# An antibody Fv against a butterfly endonuclease-reverse transcriptase

The surface covered by this antibody Fv was a mostly helical patch, rich in aliphatic and aromatic side chains. It belongs to an endonuclease-reverse transcriptase from Nymphalidae, possibly a single domain of that protein.

Target: MAANKCYFGLLRYLRSKLLSRSIKLLLYKTLLRPILTYGSECWVLSKKDENSLLVFERKILRRIFGAVMENERWRTRYNHELYQMYDEPNVIKTIKIGRLRWAGHVLRMDEARVPKRLLEGRPEGRRSRGRPKLRWLDGVEQDIKILGVTSWRRKASNRSDWRALLDQAKAHPRL

Starting Fv: VH: EVKLVESGGGLVKPGGSLKLSCTASGITLSNYAMSWVRQIPEKRLEWVASIYGGDLTSYPDSVKGRFTISRDNVRNILYLQMSSLRSEDTALYYCARNPYLDYWGQGTLVTVSS VL: DIVMTQAAFSNPVTLGTSASISCRSTKSVLSIPGIKLFYWYLQKPGQSPQLLIYQAYNRASGVPDRFSSSGSGTDFTLRISRVEAEDVGVYYCAQLQILSVTFGGGTKLEIK

This is the structural model for those sequences.
């Protein structure tokens, strides 16, 4: 029987009555979320990766916020209720905003070399049934298309214009 | 570019007190857990304090009750208040960004000597 | 209490050959699903520690692909293929708990 206590150590802190809801939330934001998203500005995200990260974040948030009493019965919170109480972008939007910020930085660098990790950040995998491997830049361009932004390379060269694009992304409902 | 700069080290007698500072630029300290790590002159690294969101703090037994980590989120400065200093506290003190410890300052030397 | 053990010295290596550095922990590394809270650091002479490997297996930004890390549970190994002169320094393993950090004693890599 393996002594697999690492995950339970995390659960112990989340279940603790000694830590307030606010402290648990700040622990998630300052420790756990940075762990989940470290280096993510260089990632190529598949839909499977996105779903896995969202499921994990919601699991943590449900443990922090707990169930709700409604009509004399306890129920789990719906996703929209979790994010209303959380009042921050979900983990995927957080990653996508970070990728956009970094894309602006990269485009302002000397163009002689794009860092190799942009090319190496794509998912591992064999060529599959007709789905091409994604590139990091494809994800950035897709996000920009969702935002409806034109001339994005020109906007990247101006820090003020790029900051406005990032603010638009933070407010965007579908990103 | 992230930059962490420690200061406030020096020579102090046993039983004395010292307050170290770590000035941060390129990151907002309140968004991250932060740590102090010391290096004894023979290359051993030892974690000595962390601060988390909500001013939750943690310390190893070797310094608990003597050291206090804190921060000023307006000035973006991390602190380590050390008291009841002992000769074994002599070390180079680094601040570092937790949980990754991916950014470290250059360190500030604390010497505890009679 | 968690103790992380490393040999104090690697065998001196010839430039261009491989080196391996081991780290053993008395307690299994904290795991959040898909993520192990285990890290490698390099401290070059006269410098602060720098992150080399994060979350057990991932190279930090700017780290060459000749560095790799493997292992699980209580045993981890850092491998350096084609050692270069710039790789000289002390390699520390670390385990990050929710409210604490534990370092290994460090392993010095020397060039023949």
């Amino acid at each position: 029987m393996a002594a697999n206590k690492c995950y339970f150590g995390l659960l112990r802190y989340l279940r603790s009555k000694l830590l307030s809801r606010s402290i648990k939330l700040l622990l998630y934001k300052t420790l756990l979320r940075p762990i989940l998203t470290y280096g993510s500005e260089c990632w190529v995200l598949s839909k499977k990766d996105e779903n896995s990260l969202l499921v994990f974040e919601r699991k943590i948030l449900r443990r922090i916020f707990g169930a709700v009493m409604e009509n004399e019965r306890w129920r789990t919170r719906y996703n929209h209720e979790l994010y209303q109480m959380y009042d921050e972008p979900n983990v995927i939007k957080t990653i996508k905003i970070g990728r956009l910020r970094w894309a602006g930085h990269v485009l302002r660098m000397d163009e002689a070399r794009v860092p190799k990790r942009l090319l190496e950040g794509r998912p591992e995998g064999r060529r599959s049934r007709g789905r091409p491997k994604l590139r990091w830049l494809d994800g950035v361009e897709q996000d920009i298309k969702i935002l409806g932004v034109t001339s994005w390379r020109r906007k990247a060269s101006n820090r003020s214009d790029w900051r406005a694009l990032l603010d638009q992304a933070k407010a965007h409902p579908r990103l | 570019e992230v930059k962490l700069v420690e200061s406030g080290g020096g020579l102090v007698k046993p039983g004395g007190s010292l307050k170290l500072s770590c000035t941060a630029s390129g990151i907002t300290l309140s968004n991250y857990a932060m740590s102090w790590v010391r290096q004894i002159p023979e290359k051993r690294l030892e974690w000595v304090a962390s601060i988390y969101g909500g001013d939750l703090t943690s310390y190893p037994d070797s310094v608990k009750g003597r050291f206090t980590i804190s921060r000023d989120n307006v000035r973006n400065i991390l602190y380590l208040q050390m008291s009841s200093l002992r000769s074994e506290d002599t070390a180079l003190y680094y601040c570092a960004r937790n949980p990754y410890l991916d950014y470290w300052g250059q360190g500030t030397l604390v010497t505890v000597s009679s | 209490d968690i103790v992380m053990t490393q040999a104090a010295f690697s065998n001196p290596v010839t430039l261009g050959t491989s080196a391996s550095i081991s780290c053993r922990s008395t307690k299994s590394v904290l795991s959040i699903p898909g993520i192990k809270l285990f890290y490698w650091y390099l401290q070059k002479p006269g410098q602060s520690p720098q992150l080399l490997i994060y979350q057990a297996y991932n190279r930090a930004s700017g780290v060459p692909d000749r560095f790799s890390s493997s292992g699980s549970g209580t045993d981890f190994t850092l491998r350096i293929s084609r050692v270069e002169a710039e790789d000289v320094g002390v390699y520390y393993c670390a385990q990050l708990q929710i409210l604490s950090v534990t370092f290994g004693g460090g392993t010095k890599l020397e060039i023949k």

Every structure and outcome here came from computer prediction, with nothing measured at the bench. H: and L: mark the binder's heavy and light chains, each numbered sequentially, and unprefixed residues belong to the target. Each mutant was compared with its parent, the best design up to that point.

At the start, the heavy chain lay over Leu27, Thr30, Leu31 and Pro34, the light chain reached Tyr7, Leu10, Tyr13, Leu36 and Phe56, and both met Ile35 and Tyr38.

## L:P33V

This CDR-L1 mutant underperformed the starting design in silico. L:Pro33 had rested against Tyr7 and Phe56, and with valine no reliable binding pose emerged. Proline restricts the backbone, which may have helped position this version of the loop.

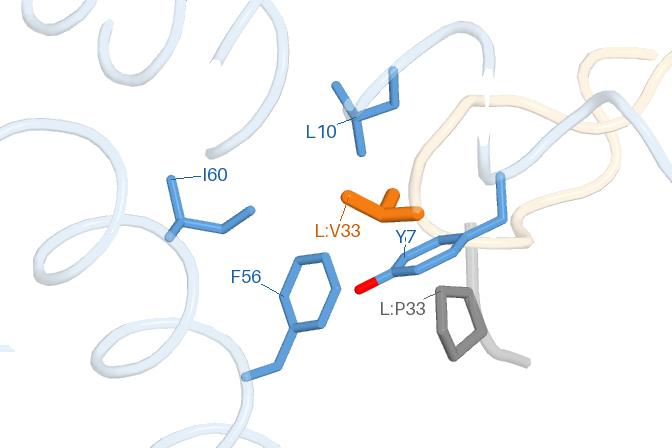
L:P33V laid onto the parent's pose near Tyr7, Leu10, Phe56 and Ile60, with the old side chain gray, the new one orange and target residues blue. Throughout, dashed lines are the polar contacts of just the one model drawn; only those that persist from model to model count as bonds in the text.

## L:L37H

Histidine at this CDR-L1 position also underperformed. The leucine had packed against the target's Ile35, whereas the mutant could not be placed with confidence. A polar ring was probably a poor partner for that aliphatic side chain.

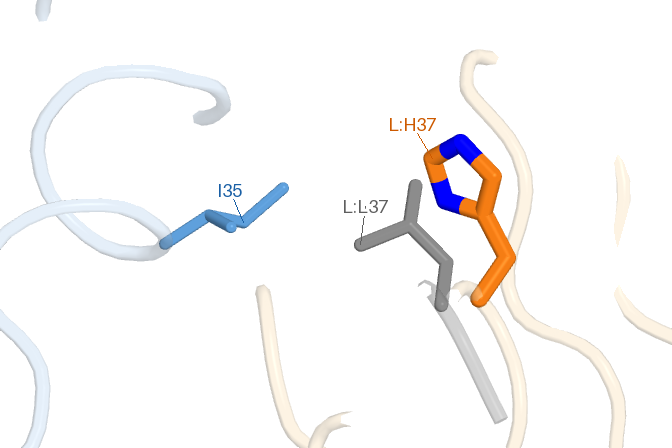
L:L37H overlaid on the parent's pose beside the target's Ile35.

## H:P99V

In CDR-H3, H:P99V came out level with the parent. Proline had touched Leu31, Pro34 and Ile35, while valine kept only Leu31. H:Tyr52 also lost Leu27, and H:Asp102 lost its hydrogen bond to Tyr38. The contacts did not explain why these losses cost so little.

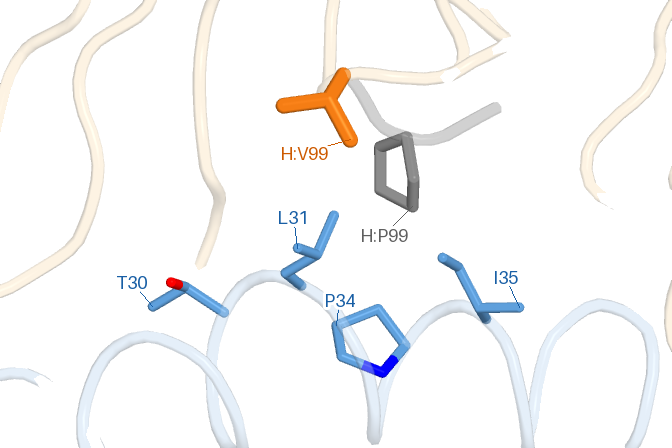
H:P99V with Thr30, Leu31, Pro34 and Ile35.

## L:L30F

L:L30F made no real difference in silico. The CDR-L1 leucine had no consistent target contact, and the larger phenylalanine reached Cys6 and Leu10. The added packing brought no predicted benefit, so leucine stayed.

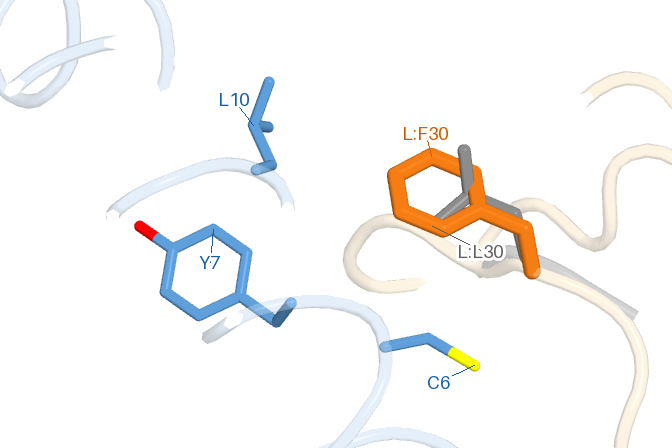
L:L30F near Cys6, Tyr7 and Leu10.

## H:Y100I

This CDR-H3 mutant outperformed the parent in silico and replaced it. Tyrosine had hydrogen-bonded to the Pro34 backbone and packed against Pro34 and Tyr38. Isoleucine gave up that bond and lay against Ile35 and Tyr38, suggesting that a compact hydrophobic fit mattered more here.

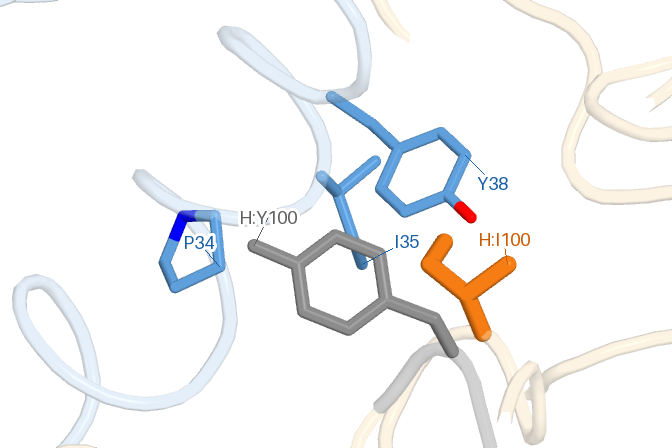
H:Y100I beside Pro34, Ile35 and Tyr38.

## H:I100K/L:S61T

The pair underperformed by a wide margin, leaving no trustworthy pose. H:Ile100 had packed against Ile35 and Tyr38, while L:Ser61 in CDR-L2 had no steady contact. Burying a charge in that hydrophobic spot was the likelier problem, although neither substitution was tested alone.

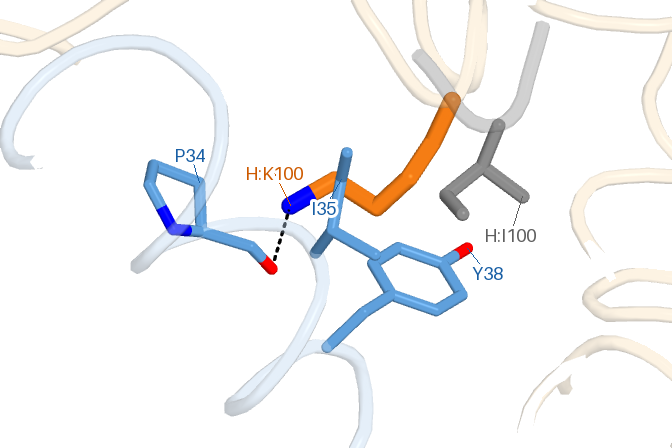
H:I100K with Pro34, Ile35 and Tyr38.

## L:I32G/L:I35T

These CDR-L1 substitutions together fell far below the parent in silico. L:Ile32 had contacted Phe56 and L:Ile35 had contacted Leu36, but the mutant had no dependable pose. Glycine removes a side chain and loosens the backbone, while threonine adds polarity, and either could have undermined the packing.

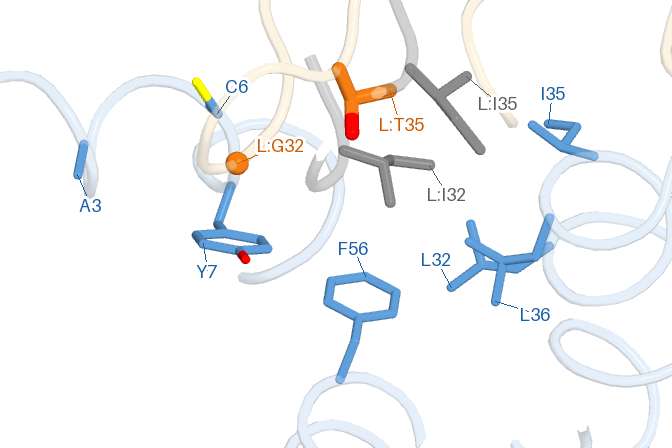
L:I32G/L:I35T superimposed on the parent's pose near the target's Cys6, Leu32, Ile35, Leu36 and Phe56.

## L:I35L

Leucine performed about as well as isoleucine and was not kept. Both packed against Leu36, so this CDR-L1 position appeared to tolerate different branching in a hydrophobic side chain of the same size.

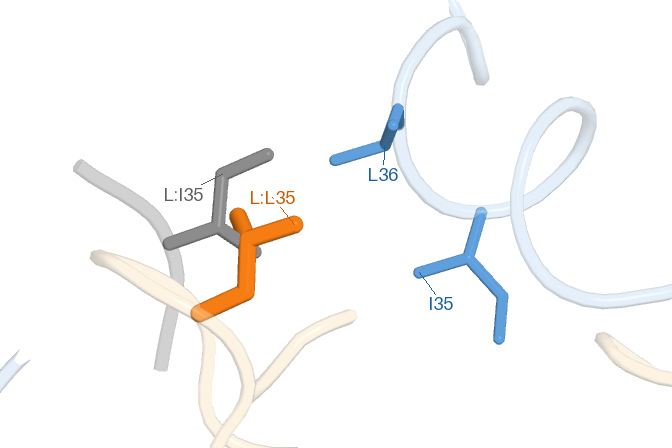
L:I35L beside the target's Ile35 and Leu36.

## H:L56I

In CDR-H2, H:L56I outperformed in silico and joined H:Y100I in the parent. Leucine had touched Ile23 and Leu27, and isoleucine touched only Ile23. Branching nearer the backbone may have suited the loop, but the contacts alone did not account for the gain.

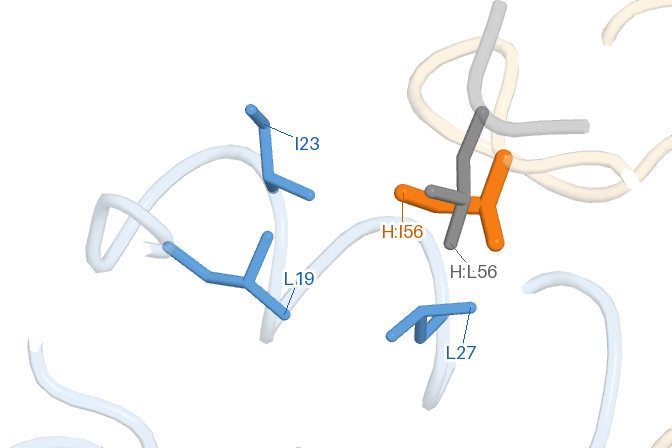
H:L56I near Leu19, Ile23 and Leu27.

## L:I32M/L:Y54L

This mutant underperformed badly. In CDR-L1, methionine kept the isoleucine's contacts with Leu32 and Phe56 and added Cys6, Ile35 and Leu36. In the framework, leucine still met Tyr38, as L:Tyr54 had. Methionine's flexibility or the lost aromatic ring might have been responsible, but broader contact did not yield a better prediction.

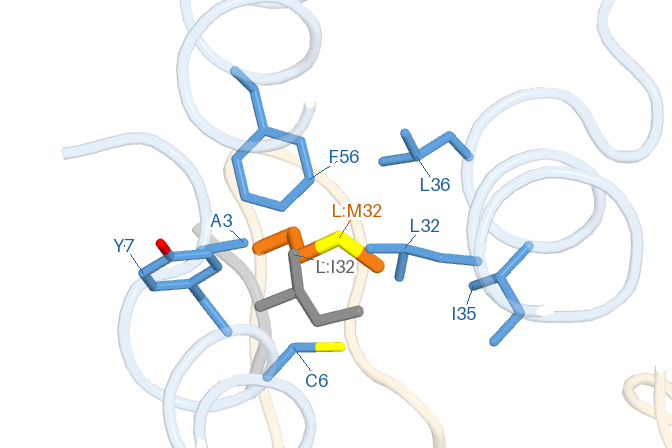
L:I32M among Cys6, Leu32, Ile35, Leu36 and Phe56.

## H:Y52V/L:L99Y

The combination underperformed the parent in silico. Valine in CDR-H2 retained the tyrosine's partners, Leu27 and Leu31. In CDR-L3, the new tyrosine packed against Tyr13 as leucine had, and added a hydrogen bond to it. Valine may have covered the two leucines less fully, though the effects could not be separated.

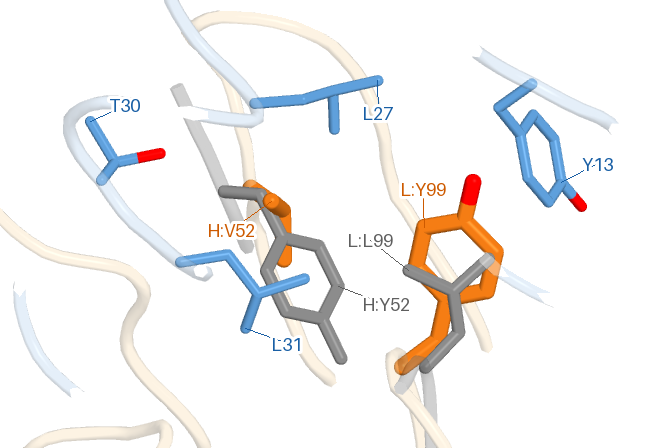
H:Y52V/L:L99Y with Tyr13, Leu27, Thr30 and Leu31.

## H:G53H

A large drop in predicted performance followed H:G53H. The CDR-H2 glycine had hydrogen-bonded through its backbone to Thr30, and with histidine the pose became uncertain. Such a close approach to the helix probably left no room for a ring.

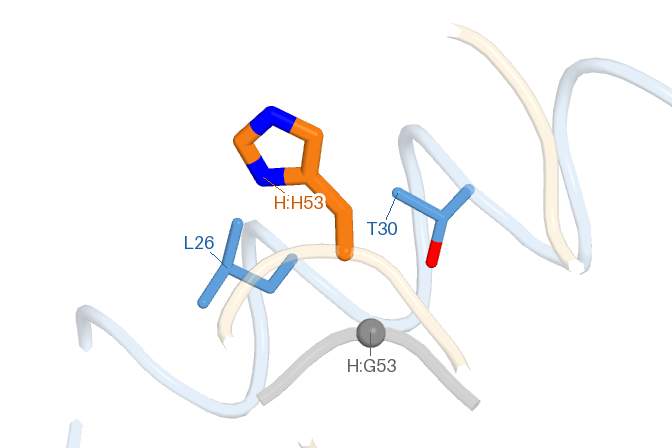
H:G53H near Leu26 and Thr30.

## H:A33I/L:L99Y

This pair also underperformed severely, with no convincing pose. H:Ala33 in CDR-H1 had only grazed Thr30, and L:Leu99 had packed against Tyr13. Because an earlier mutant carrying L:L99Y still had a pose, crowding by isoleucine was a plausible but unproven cause.

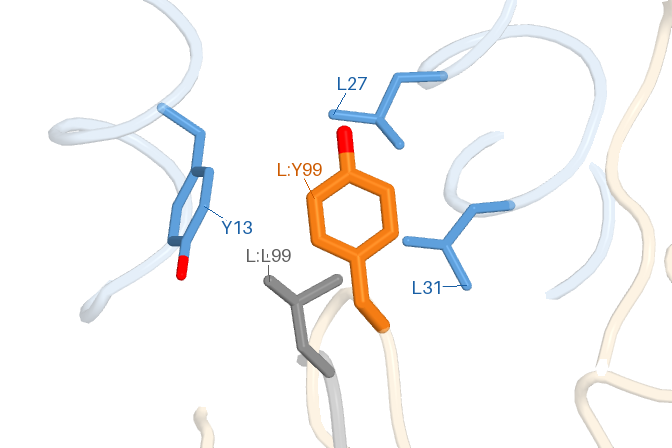
L:L99Y near Tyr13, Leu27 and Leu31.

## H:P99V

Repeated on the parent carrying H:Y100I and H:L56I, H:P99V outperformed in silico and was kept. Of the proline's partners, Leu31, Pro34 and Ile35, valine now lost only Pro34. The neighboring H:Ile100 may have let it settle against Ile35, which it had missed when first tried.

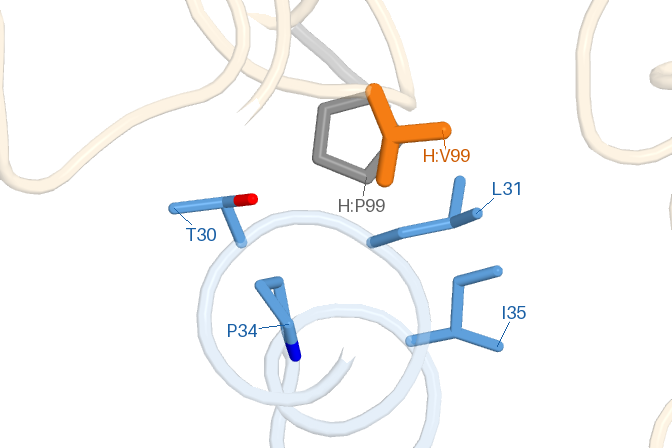
H:P99V with Thr30, Leu31, Pro34 and Ile35.

## L:I98Q

Glutamine at this CDR-L3 position roughly matched the parent and was not adopted. Isoleucine had packed against Cys6, Leu10 and Leu31, whereas glutamine merely brushed Lys5, Phe8 and Gly9. Why the lost packing mattered so little was unclear.

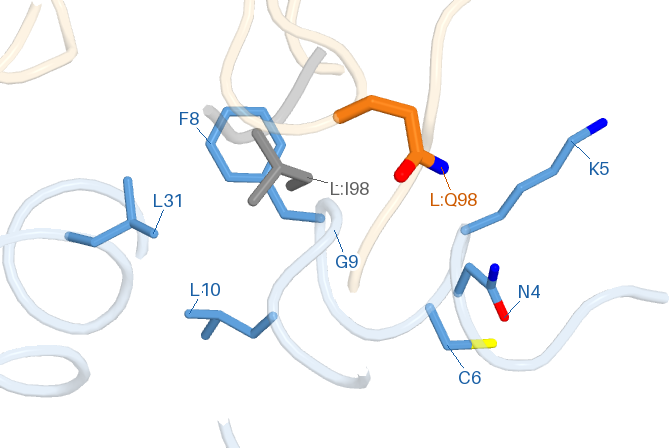
L:I98Q near Lys5, Cys6, Phe8, Gly9, Leu10 and Leu31.

## H:N98D

This CDR-H3 substitution underperformed in silico. Asparagine had lightly touched Pro34 and Tyr38, and aspartate lightly touched Thr30 and Pro34. With the shape almost unchanged, the likely cost was a negative charge beside an uncharged surface.

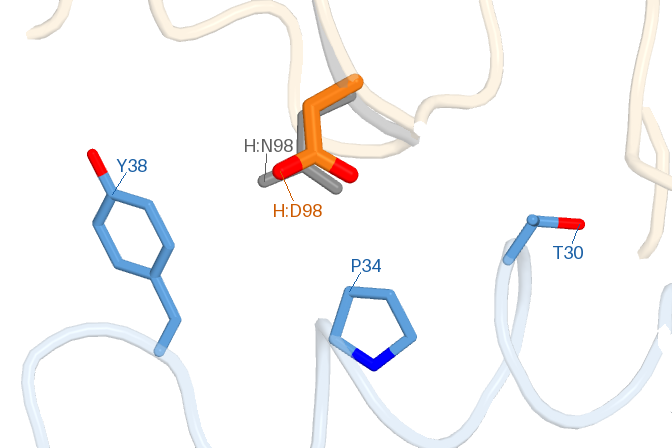
H:N98D beside Thr30, Pro34 and Tyr38.

## L:S31E/L:P33V

Together these CDR-L1 substitutions outperformed the parent in silico and were carried forward. Neither serine nor glutamate at L:31 held a steady target contact. Valine kept the proline's contact with Phe56 and added Ser52 and Leu53, while L:Ile35 lost touch with the target's Ile35.

L:P33V alone had underperformed in the starting design, so the glutamate, the intervening heavy-chain changes or both may have let the loop accommodate valine. Neither substitution could be credited alone.

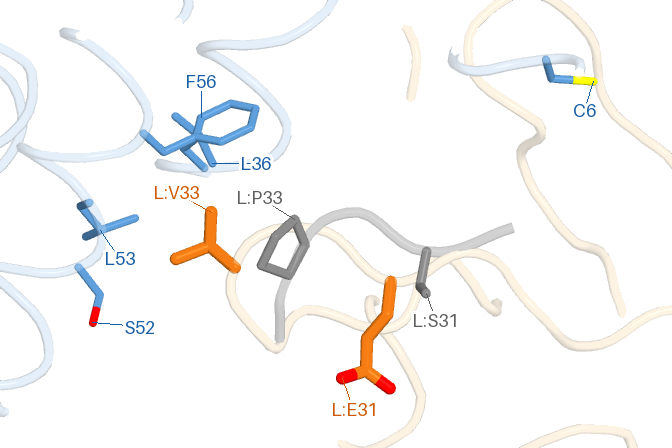
L:S31E/L:P33V with Cys6, Leu36, Ser52, Leu53 and Phe56.

## The resulting design

The best design carried H:L56I/H:P99V/H:Y100I and L:S31E/L:P33V. It far outperformed the starting Fv in silico, with a confidently predicted interface.

Final Fv: VH: EVKLVESGGGLVKPGGSLKLSCTASGITLSNYAMSWVRQIPEKRLEWVASIYGGDITSYPDSVKGRFTISRDNVRNILYLQMSSLRSEDTALYYCARNVILDYWGQGTLVTVSS VL: DIVMTQAAFSNPVTLGTSASISCRSTKSVLEIVGIKLFYWYLQKPGQSPQLLIYQAYNRASGVPDRFSSSGSGTDFTLRISRVEAEDVGVYYCAQLQILSVTFGGGTKLEIK

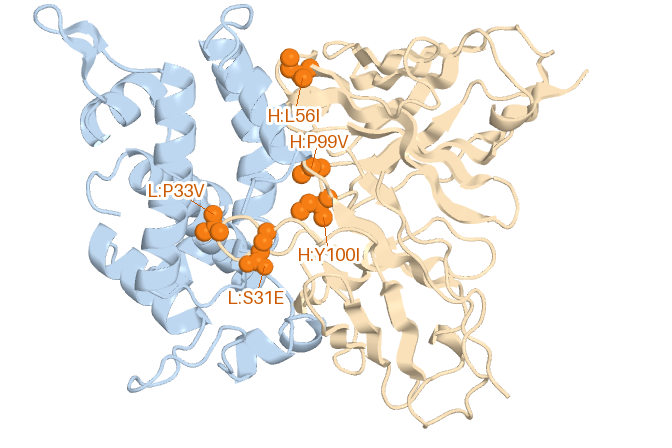
The final complex, with the target pale blue, the binder pale orange and side chains that differ from the start as orange spheres.

## What this target wants

The predictions favored branched aliphatic side chains over the central hydrophobic patch: H:Val99 on Leu31 and Ile35, H:Ile100 on Tyr38, and L:Leu37 on Ile35. H:Ile56 finally covered Tyr13, Leu19, Ile23 and Leu27. Isoleucine or leucine served at L:35 against Leu36, and L:Val33 met Ser52, Leu53 and Phe56. Both valines were favored only in the company of other changes.

The modelled interface also retained H:Tyr52 over Leu27 and Leu31, L:Tyr54 against Tyr38, and L:Leu99 against Tyr13. Hydrogen bonds linked the H:Gly53 backbone to Thr30, H:Asp102 to Tyr38, and L:Gln55 to the Ile35 backbone.

The predictions argued against bulk at H:53, histidine at L:37 and a negative charge at H:98. Less certainly, since the substitutions came in pairs, they disfavored charge at H:100, bulk at H:33 and stripping hydrophobic side chains from CDR-L1. Extra contacts alone did not ensure a better prediction.